Substitutions in a nanobody designed against a GIY-YIG nuclease family protein

The target is a GIY-YIG nuclease family protein from Ruoffia, possibly a single domain of it.

Target sequence: MDKKSRKQLINEYKNRKPEMGIISIKNNSTKERFLDISKSIQADLNSHRFKLKANWHPNHRIQVIWNEHSEADFEFSVIKELEYEDSTVDYTEKLEAILMECLEADHYASRLNKE

Starting nanobody, numbered sequentially along the chain: QVQLQESGGGLVQAGGSLRLSCAASGGTSSIGIMAWFRQAPGKAREFAAGIELSTGYTDYEDSVKGRFTISRDNAKNTMYLQMNSLKPEDTAVYYCAARDEDEDDEDDPGPRVQYWGKGTQVTVSS

Structure prediction before any mutation:
Amino acid sequence: MDKKSRKQLINEYKNRKPEMGIISIKNNSTKERFLDISKSIQADLNSHRFKLKANWHPNHRIQVIWNEHSEADFEFSVIKELEYEDSTVDYTEKLEAILMECLEADHYASRLNKE
Amino acid sequence: QVQLQESGGGLVQAGGSLRLSCAASGGTSSIGIMAWFRQAPGKAREFAAGIELSTGYTDYEDSVKGRFTISRDNAKNTMYLQMNSLKPEDTAVYYCAARDEDEDDEDDPGPRVQYWGKGTQVTVSS
Repeated sequence: MDKKSRKQLINEYKNRKPEMGIISIKNNSTKERFLDISKSIQADLNSHRFKLKANWHPNHRIQVIWNEHSEADFEFSVIKELEYEDSTVDYTEKLEAILMECLEADHYASRLNKE
Repeated sequence: QVQLQESGGGLVQAGGSLRLSCAASGGTSSIGIMAWFRQAPGKAREFAAGIELSTGYTDYEDSVKGRFTISRDNAKNTMYLQMNSLKPEDTAVYYCAARDEDEDDEDDPGPRVQYWGKGTQVTVSS
């Protein structure tokens, strides 16, 4: 164990400024791309991967193709990042606007979260 | 084959706490994901909390975030759900579920949640 304490590591994690943007889960075989806004990119990608592995993802279509394809056929990525300075501001509307632009630009894209 | 045994359910007043346990036995080295589902009266069974065993990653339904904590004791093949600040709407039968690690290229991907316990009743009175 190095000299940095567990408490120090926990505090550093809590003080991080999470990355925001538009996340993408794409199946390369069907070309389908599923997009959502994210206020914590890596956490949300991890959550989606977990839900798909557990067969309880709320998006029925992505769950079906997850069950019928290899995990290697899926690409988890970020297609747009949102730069922000004030973490107390609610960026939902700005993120939704960016998401709409992404959906309009890609015929194969749909919302991961229907709401 | 894997068997799951829940315990720790019961009657508790709103604001109280309970700790559920799920003991897994039989062929458990292949289990990759464990989870708690719940079924409230008249509703479908729904996910509450889950853990991926290889990474320690945990996930929660929004209505329980900050109140419930899932954990696992690696040495005992036991999963826990610590439930704090309980509300009447948390009343449900709680089921332990487990899934084997993703098997490469089986003929057909079967159900992803492969094992269910029999459930334990949690009742939260107002």

All structures and binding outcomes here are computed predictions rather than measurements.

1. The first step is I33F/G50L. The binder's Ile33, in CDR1, rests against target Phe50, Lys53 and Ala54, while its Gly50, in CDR2, grazes target Phe50. The variant's predicted hold on the target is much weaker, and no reliable pose emerges. Both substitutions add bulk beside the same aromatic ring, so crowding is a possible cause.

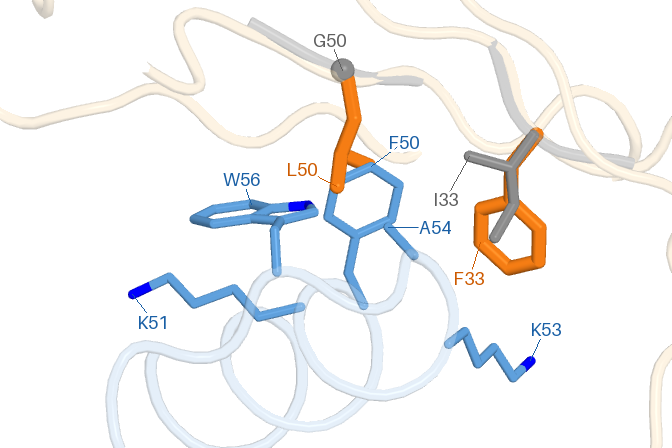
I33F/G50L laid onto the earlier pose near target Phe50, Lys53 and Ala54, with old side chains gray, new ones orange and target residues blue. In every panel, a dashed line is a polar contact in that particular model; the description keeps to bonds found in a majority of the models.

2. In Y57P/R99L/P109E, the binder loses Tyr57 of CDR2, which lies against target Asn46 and Phe50 and hydrogen-bonds to the Ser47 backbone. In CDR3, Arg99 bonds to the target's Lys53 backbone and Pro109 brushes its Asn67 and Glu68. In predicted binding, this is a large step backward, with no credible pose. Lost hydrogen bonds or altered loop shapes could be responsible.

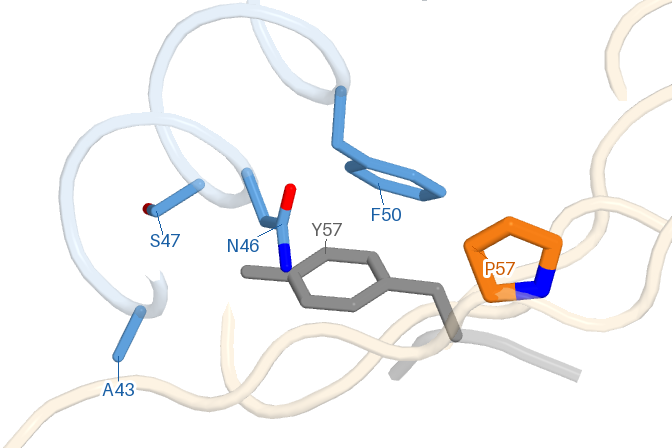
Y57P beside target Asn46, Ser47 and Phe50.

3. R99I/P109G also replaces the binder's link to the target's Lys53 backbone and the proline near its Asn67 and Glu68. Next to the best design so far, still the starting one, the variant is predicted to bind about equally well and is not kept. Ile99 meets target Trp56, and Gly109 grazes Asn67. Nonpolar contact may compensate for the lost hydrogen bond.

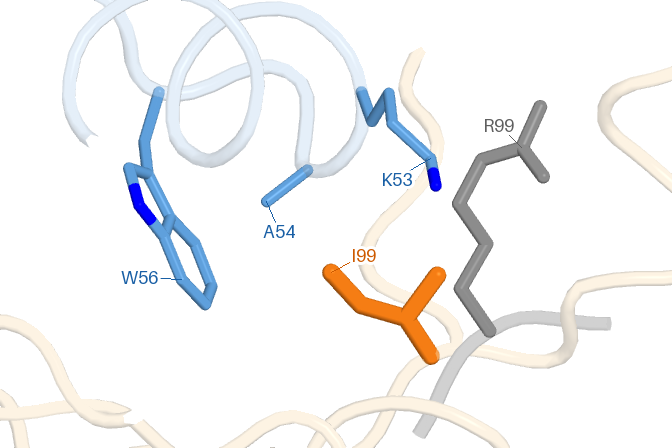
R99I beside target Lys53, Ala54 and Trp56.

4. G50W/I51M/R112H changes two CDR2 residues that skim target Phe50, along with the CDR3 arginine that bonds to the target's Trp66 backbone. This binder is a far weaker predicted hit and finds no dependable pose. Tryptophan may not fit in glycine's space, and histidine may lack arginine's reach.

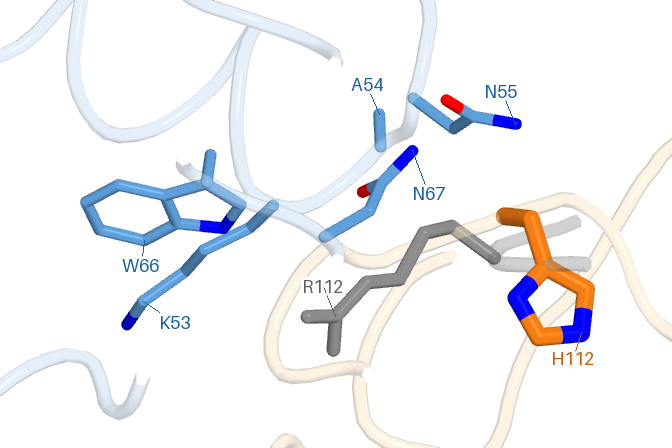
R112H laid onto the earlier pose near target Asn55, Trp66 and Asn67.

5. G50V/I51V/Y57M alters the same lightly touching pair and the tyrosine lying over target Asn46, Ser47 and Phe50. The modelled hold is much weaker, with no settled pose. Methionine lacks tyrosine's ring and hydroxyl, though the valines could equally be at fault.

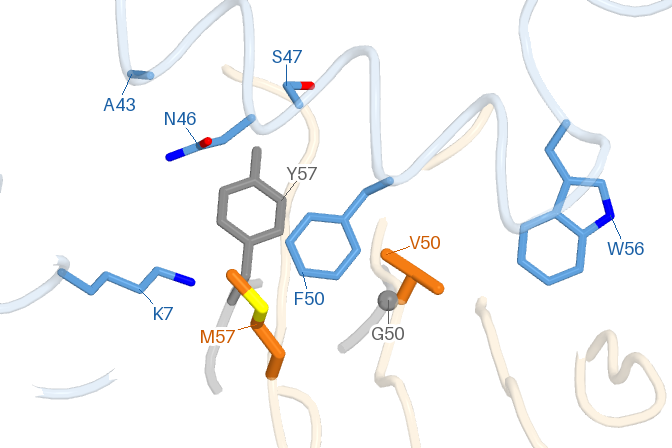
Y57M and G50V near target Asn46, Ser47 and Phe50.

6. R99G/D102A removes the arginine bonded to the target's Lys53 backbone and a CDR3 aspartate with no persistent contact. Predicted binding takes a large step backward, and the pose is uncertain. Since step 3 tolerates losing this arginine, the trouble may be that glycine loosens the loop and supplies no replacement contact.

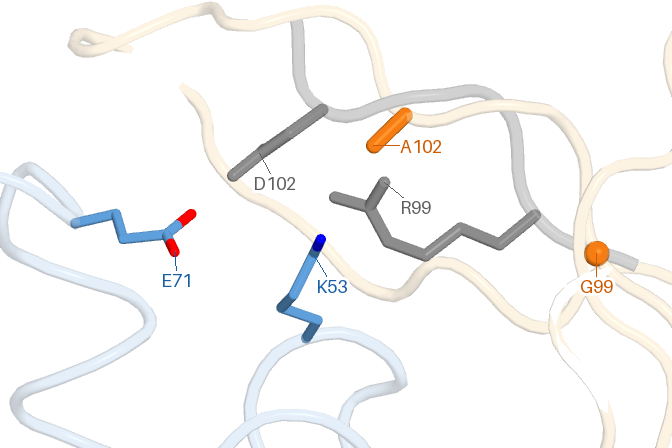
R99G and D102A near target Lys53 and Glu71.

7. I33G/P109G/R112G strips away side chains that meet target Phe50, Lys53 and Ala54, brush Asn67 and Glu68, and bond to the Trp66 backbone, respectively. The variant is expected to bind far worse and has no reliable pose. Gly109 is tolerated in step 3, so suspicion falls on the other two losses or on their combined flexibility.

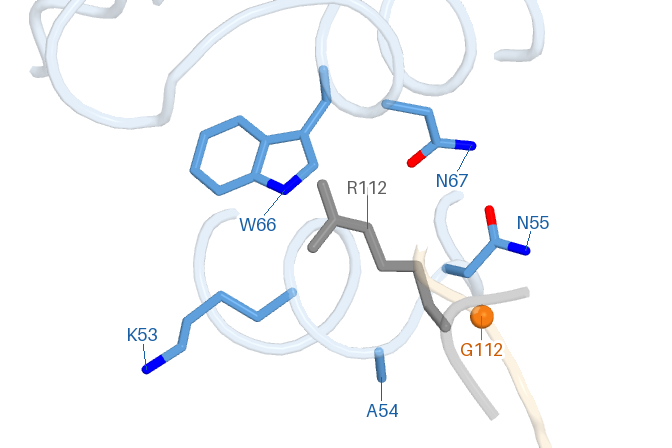
R112G near target Asn55, Trp66 and Asn67.

8. G50S/Y57F/D102Y replaces the glycine beside target Phe50, the tyrosine bonded to the target's Ser47 backbone, and the aspartate without a steady partner. The result is a far weaker predicted hit, with no convincing pose. Even modest changes may matter in CDR2, but the large new side chain at binder position 102 clouds that inference.

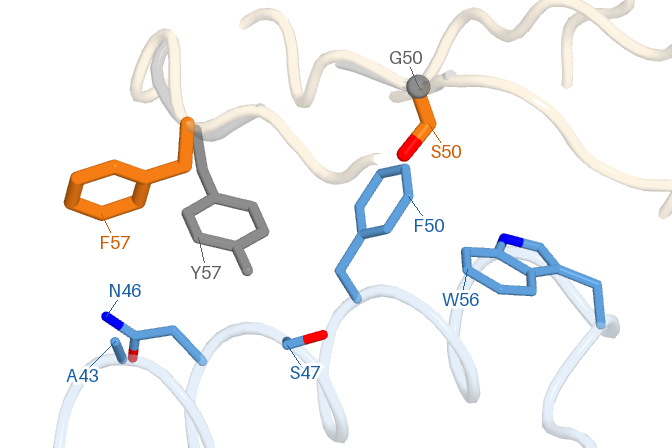
Y57F and G50S laid onto the earlier pose near target Asn46, Ser47 and Phe50.

9. I33Y/D59E/D102T changes the isoleucine on target Phe50, Lys53 and Ala54, the largely free Asp102, and Asp59 of CDR2, which bonds to target Ser47 and touches Phe50. The predicted hold is essentially unchanged, and the variant is set aside. The pose shifts: Tyr33 trades target Phe50 for Trp56, Glu59 keeps the aspartate's contacts, and Thr102 remains unengaged. Binder Glu106 reaches target Ser70 while Tyr57 loses its hydrogen bond, so gains and losses may cancel.

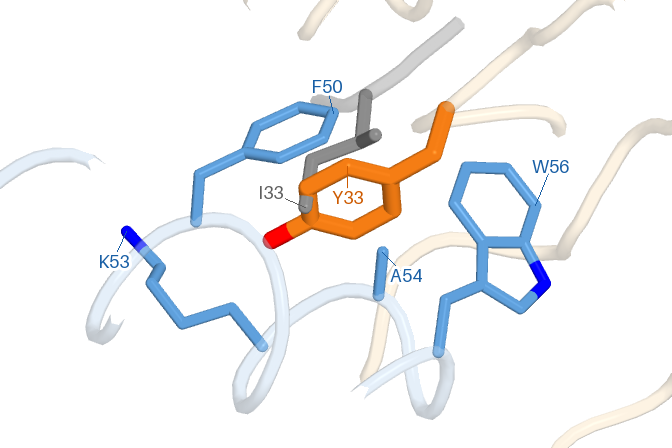
I33Y near target Phe50, Lys53, Ala54 and Trp56.

10. Y57T/P109T/V113L replaces the tyrosine on target Asn46, Ser47 and Phe50, the proline near Asn67 and Glu68, and a CDR3 valine without steady contact. Computed binding falls far behind, and no pose is trustworthy. Threonine keeps a hydroxyl but is probably too short to stand in for tyrosine.

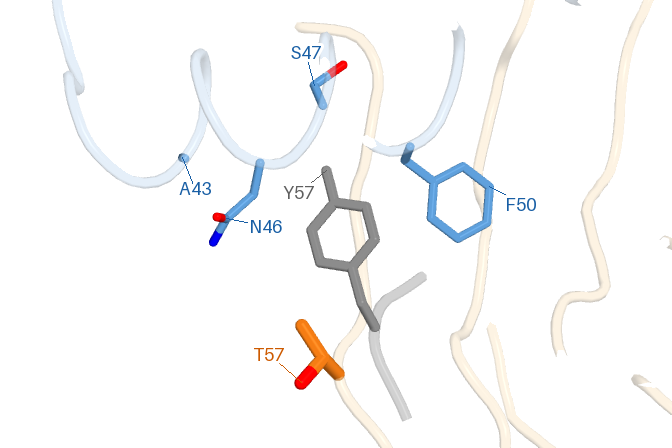
Y57T beside target Asn46, Ser47 and Phe50.

11. I33F/Y57K exchanges two binder residues that touch target Phe50, including the tyrosine bonded to the Ser47 backbone. The variant is predicted to bind about as well as the starting design, which is retained. Phe33 keeps isoleucine's contacts and adds target Trp56, whereas Lys57 only grazes Phe50. Target Lys51 gains contact with binder Phe47 and salt bridges with Asp59 and Glu61, perhaps offsetting the tyrosine's loss. Tolerance of Phe33 here points toward G50L as the problem in step 1.

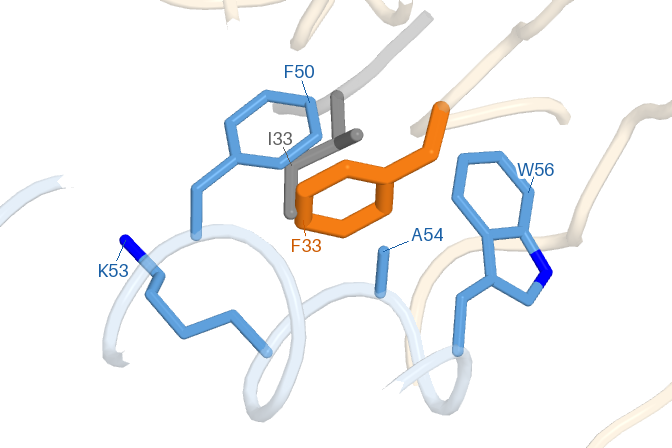
I33F near target Phe50, Lys53, Ala54 and Trp56.

12. I33Q/R99A/D108Y replaces the isoleucine on target Phe50, Lys53 and Ala54, the arginine bonded to the Lys53 backbone, and a CDR3 aspartate with no lasting contact. This binder is a far stronger predicted hit and becomes the best design so far. Gln33 meets target Phe50, Ala54 and Trp56, Ala99 meets Ala54 and Trp56, and Tyr108 lies against Glu68. Binder Ala97 also reaches Trp56, framework Phe47 exchanges that contact for target Lys51, and Glu61 forms a salt bridge with the lysine. Alanine may let the tryptophan nestle closer, and removing an acid may ease the approach to Glu68, but no substitution can be credited alone.

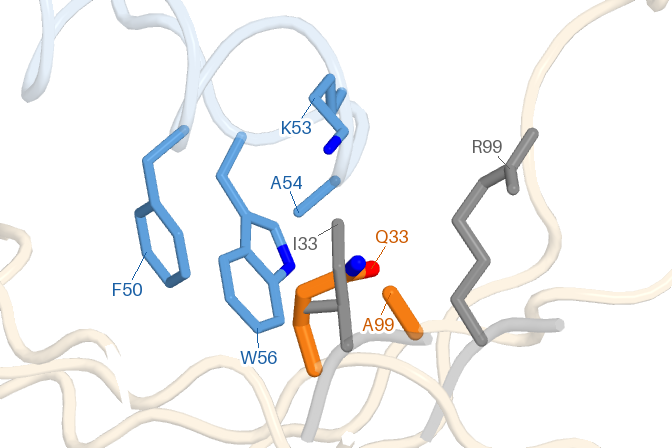
I33Q and R99A near target Phe50, Lys53, Ala54 and Trp56.

13. A99I/Y108W/R112K alters the alanine on target Ala54 and Trp56, the tyrosine on Glu68, and the arginine that now bonds to the Lys53 backbone and, through its own backbone, to Asn55. The predicted hold is much weaker, without a reliable pose. Isoleucine, acceptable in step 3, may not fit the rearranged interface, although either accompanying substitution could be the cause.

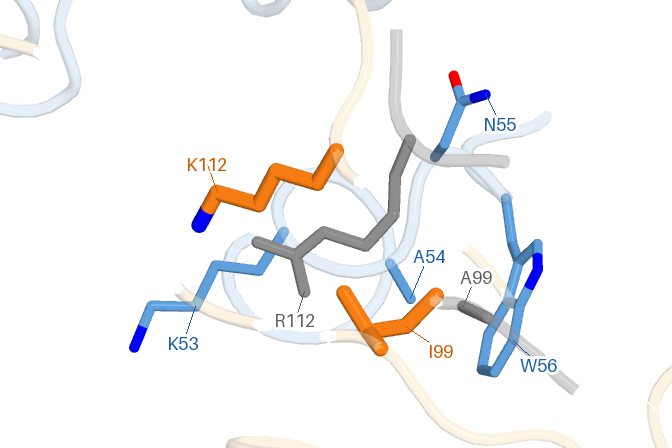
R112K and A99I near target Lys53, Ala54, Asn55 and Trp56.

14. D59T/V113K changes the aspartate that bonds to target Ser47 and touches Phe50, plus the unengaged valine. In predicted binding, it improves on the best design so far and is carried forward. Thr59 keeps the Ser47 bond and Phe50 contact, while Lys113 finds no steady partner. Binder Gln33 gains hydrogen bonds to the target backbone at Phe50 and Ala54. Threonine's hydroxyl and methyl may suit this mixed surface, though the lysine could contribute indirectly.

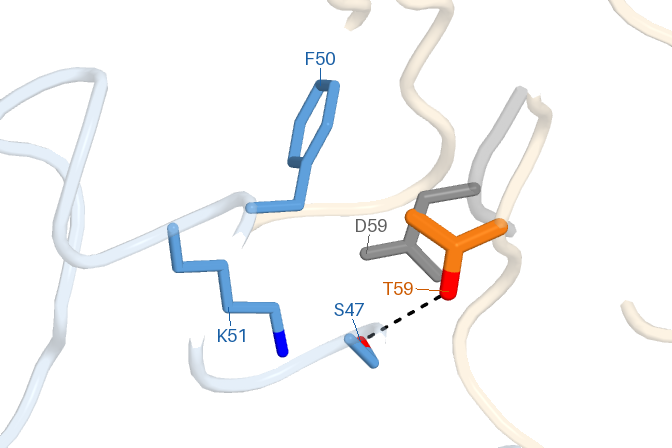
D59T beside target Ser47, Phe50 and Lys51.

15. Y57K/P111Y replaces the tyrosine on target Asn46, Ser47 and Phe50 and a CDR3 proline resting on target Asn67. Next to the step 14 design, the variant is expected to bind far worse. It adopts a different pose, with Lys57 grazing target Lys53 and Tyr111 touching target Asn59, Asn113 and Lys114 and bonding to the Arg111 backbone. These contacts apparently fail to replace the original arrangement.

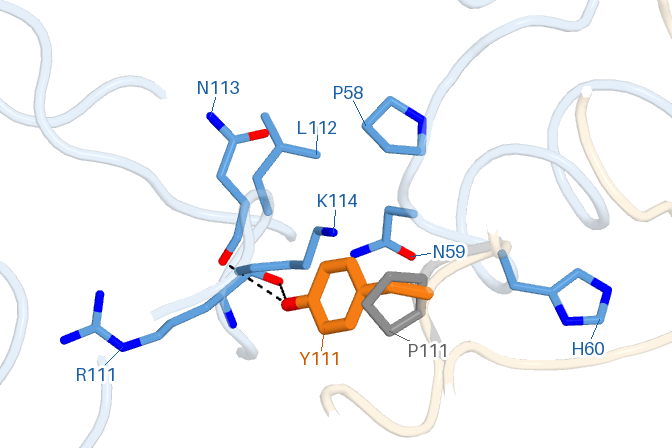
P111Y near target Asn59, Arg111, Asn113 and Lys114, with the old binder laid onto the new pose.

16. Q33R/G50W changes the glutamine that bonds to the target's Phe50 and Ala54 backbone and touches Trp56, together with the glycine beside Phe50. This is a far weaker predicted hit, with no credible pose. Arginine may be repelled by the target's nearby lysines, and tryptophan may again be too large.

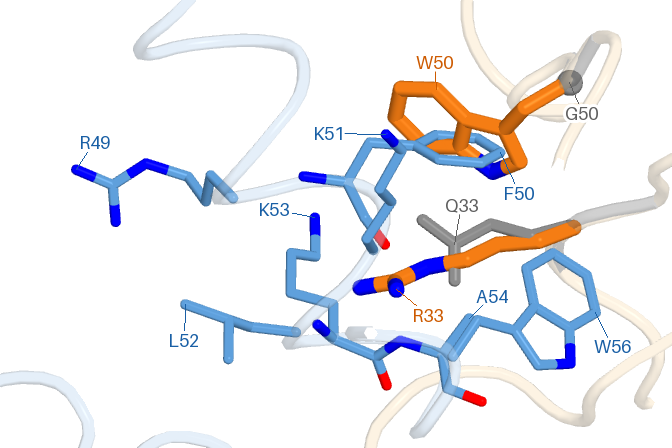
Q33R/G50W laid onto the earlier pose near target Phe50, Lys53, Ala54 and Trp56.

17. A35P/Y57T/Y108D replaces a CDR1 alanine on target Trp56, the tyrosine on Asn46, Ser47 and Phe50, and the tyrosine on Glu68. The modelled hold is much weaker, and the pose is unresolved. Proline may distort the binder's strand, two aromatic contacts are removed, and an acid returns near the target's glutamate.

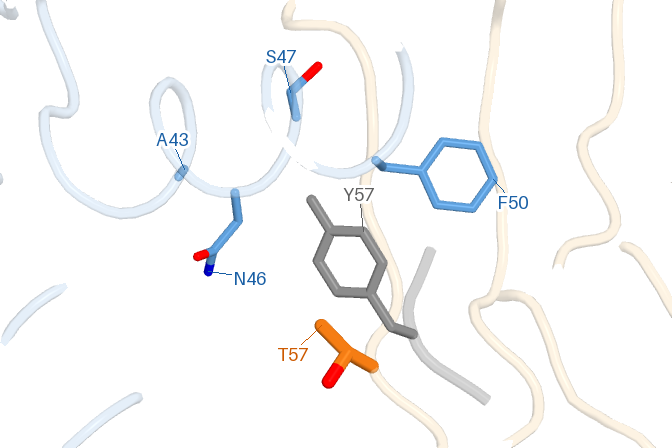
Y57T beside target Asn46, Ser47 and Phe50.

18. G50V/E52D changes the glycine beside target Phe50 and the CDR2 glutamate that forms a salt bridge with target Lys53. Predicted binding takes a large step backward, with no dependable pose. Aspartate may fall short of the lysine, and valine may crowd the ring. Every variant replacing the binder's Gly50 fares badly, although none changes it alone.

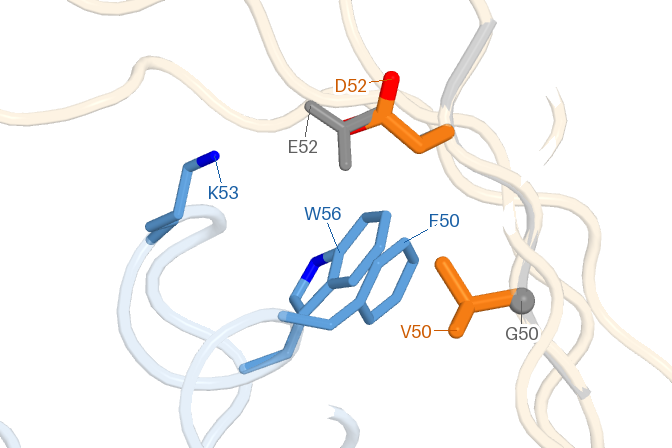
G50V/E52D laid onto the earlier pose near target Phe50, Lys53 and Trp56.

The best design overall comes from step 14 and carries I33Q/D59T/R99A/D108Y/V113K. It is predicted to bind far better than the start, with moderate confidence in its interface.

Final sequence: QVQLQESGGGLVQAGGSLRLSCAASGGTSSIGQMAWFRQAPGKAREFAAGIELSTGYTTYEDSVKGRFTISRDNAKNTMYLQMNSLKPEDTAVYYCAAADEDEDDEDYPGPRKQYWGKGTQVTVSS

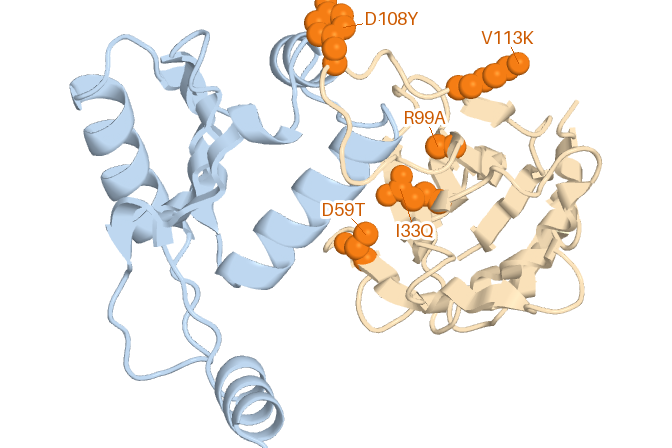
The final complex, with the target pale blue, the binder pale orange and side chains that differ from the start as orange spheres.

The predictions favor a binder fitted closely around the target's Phe50, Ala54 and Trp56. On the binder, that means glutamine at 33 to combine packing with backbone hydrogen bonds, and small alanines at 35, 97 and 99 that join Phe37 around the tryptophan. Binder Phe47, Tyr57 and Thr59 cover the target's Phe50, with the latter two also bonding to its Ser47. Glutamates at binder positions 52 and 61 pair with target Lys53 and Lys51. In CDR3, Tyr108 and Pro111 rest on target Glu68 and Asn67, Arg112 lies against Ala54, and Gln114 bonds to the Ala54 and Asn55 backbone.

The predictions argue against adding any side chain at binder position 50, giving up Tyr57 without compensating contacts, or replacing Arg112. Acids facing the target's Glu68 and Glu71 also look unhelpful, though binder Asp102 remains near the latter. Because substitutions always come in groups, these preferences for individual positions are inferences.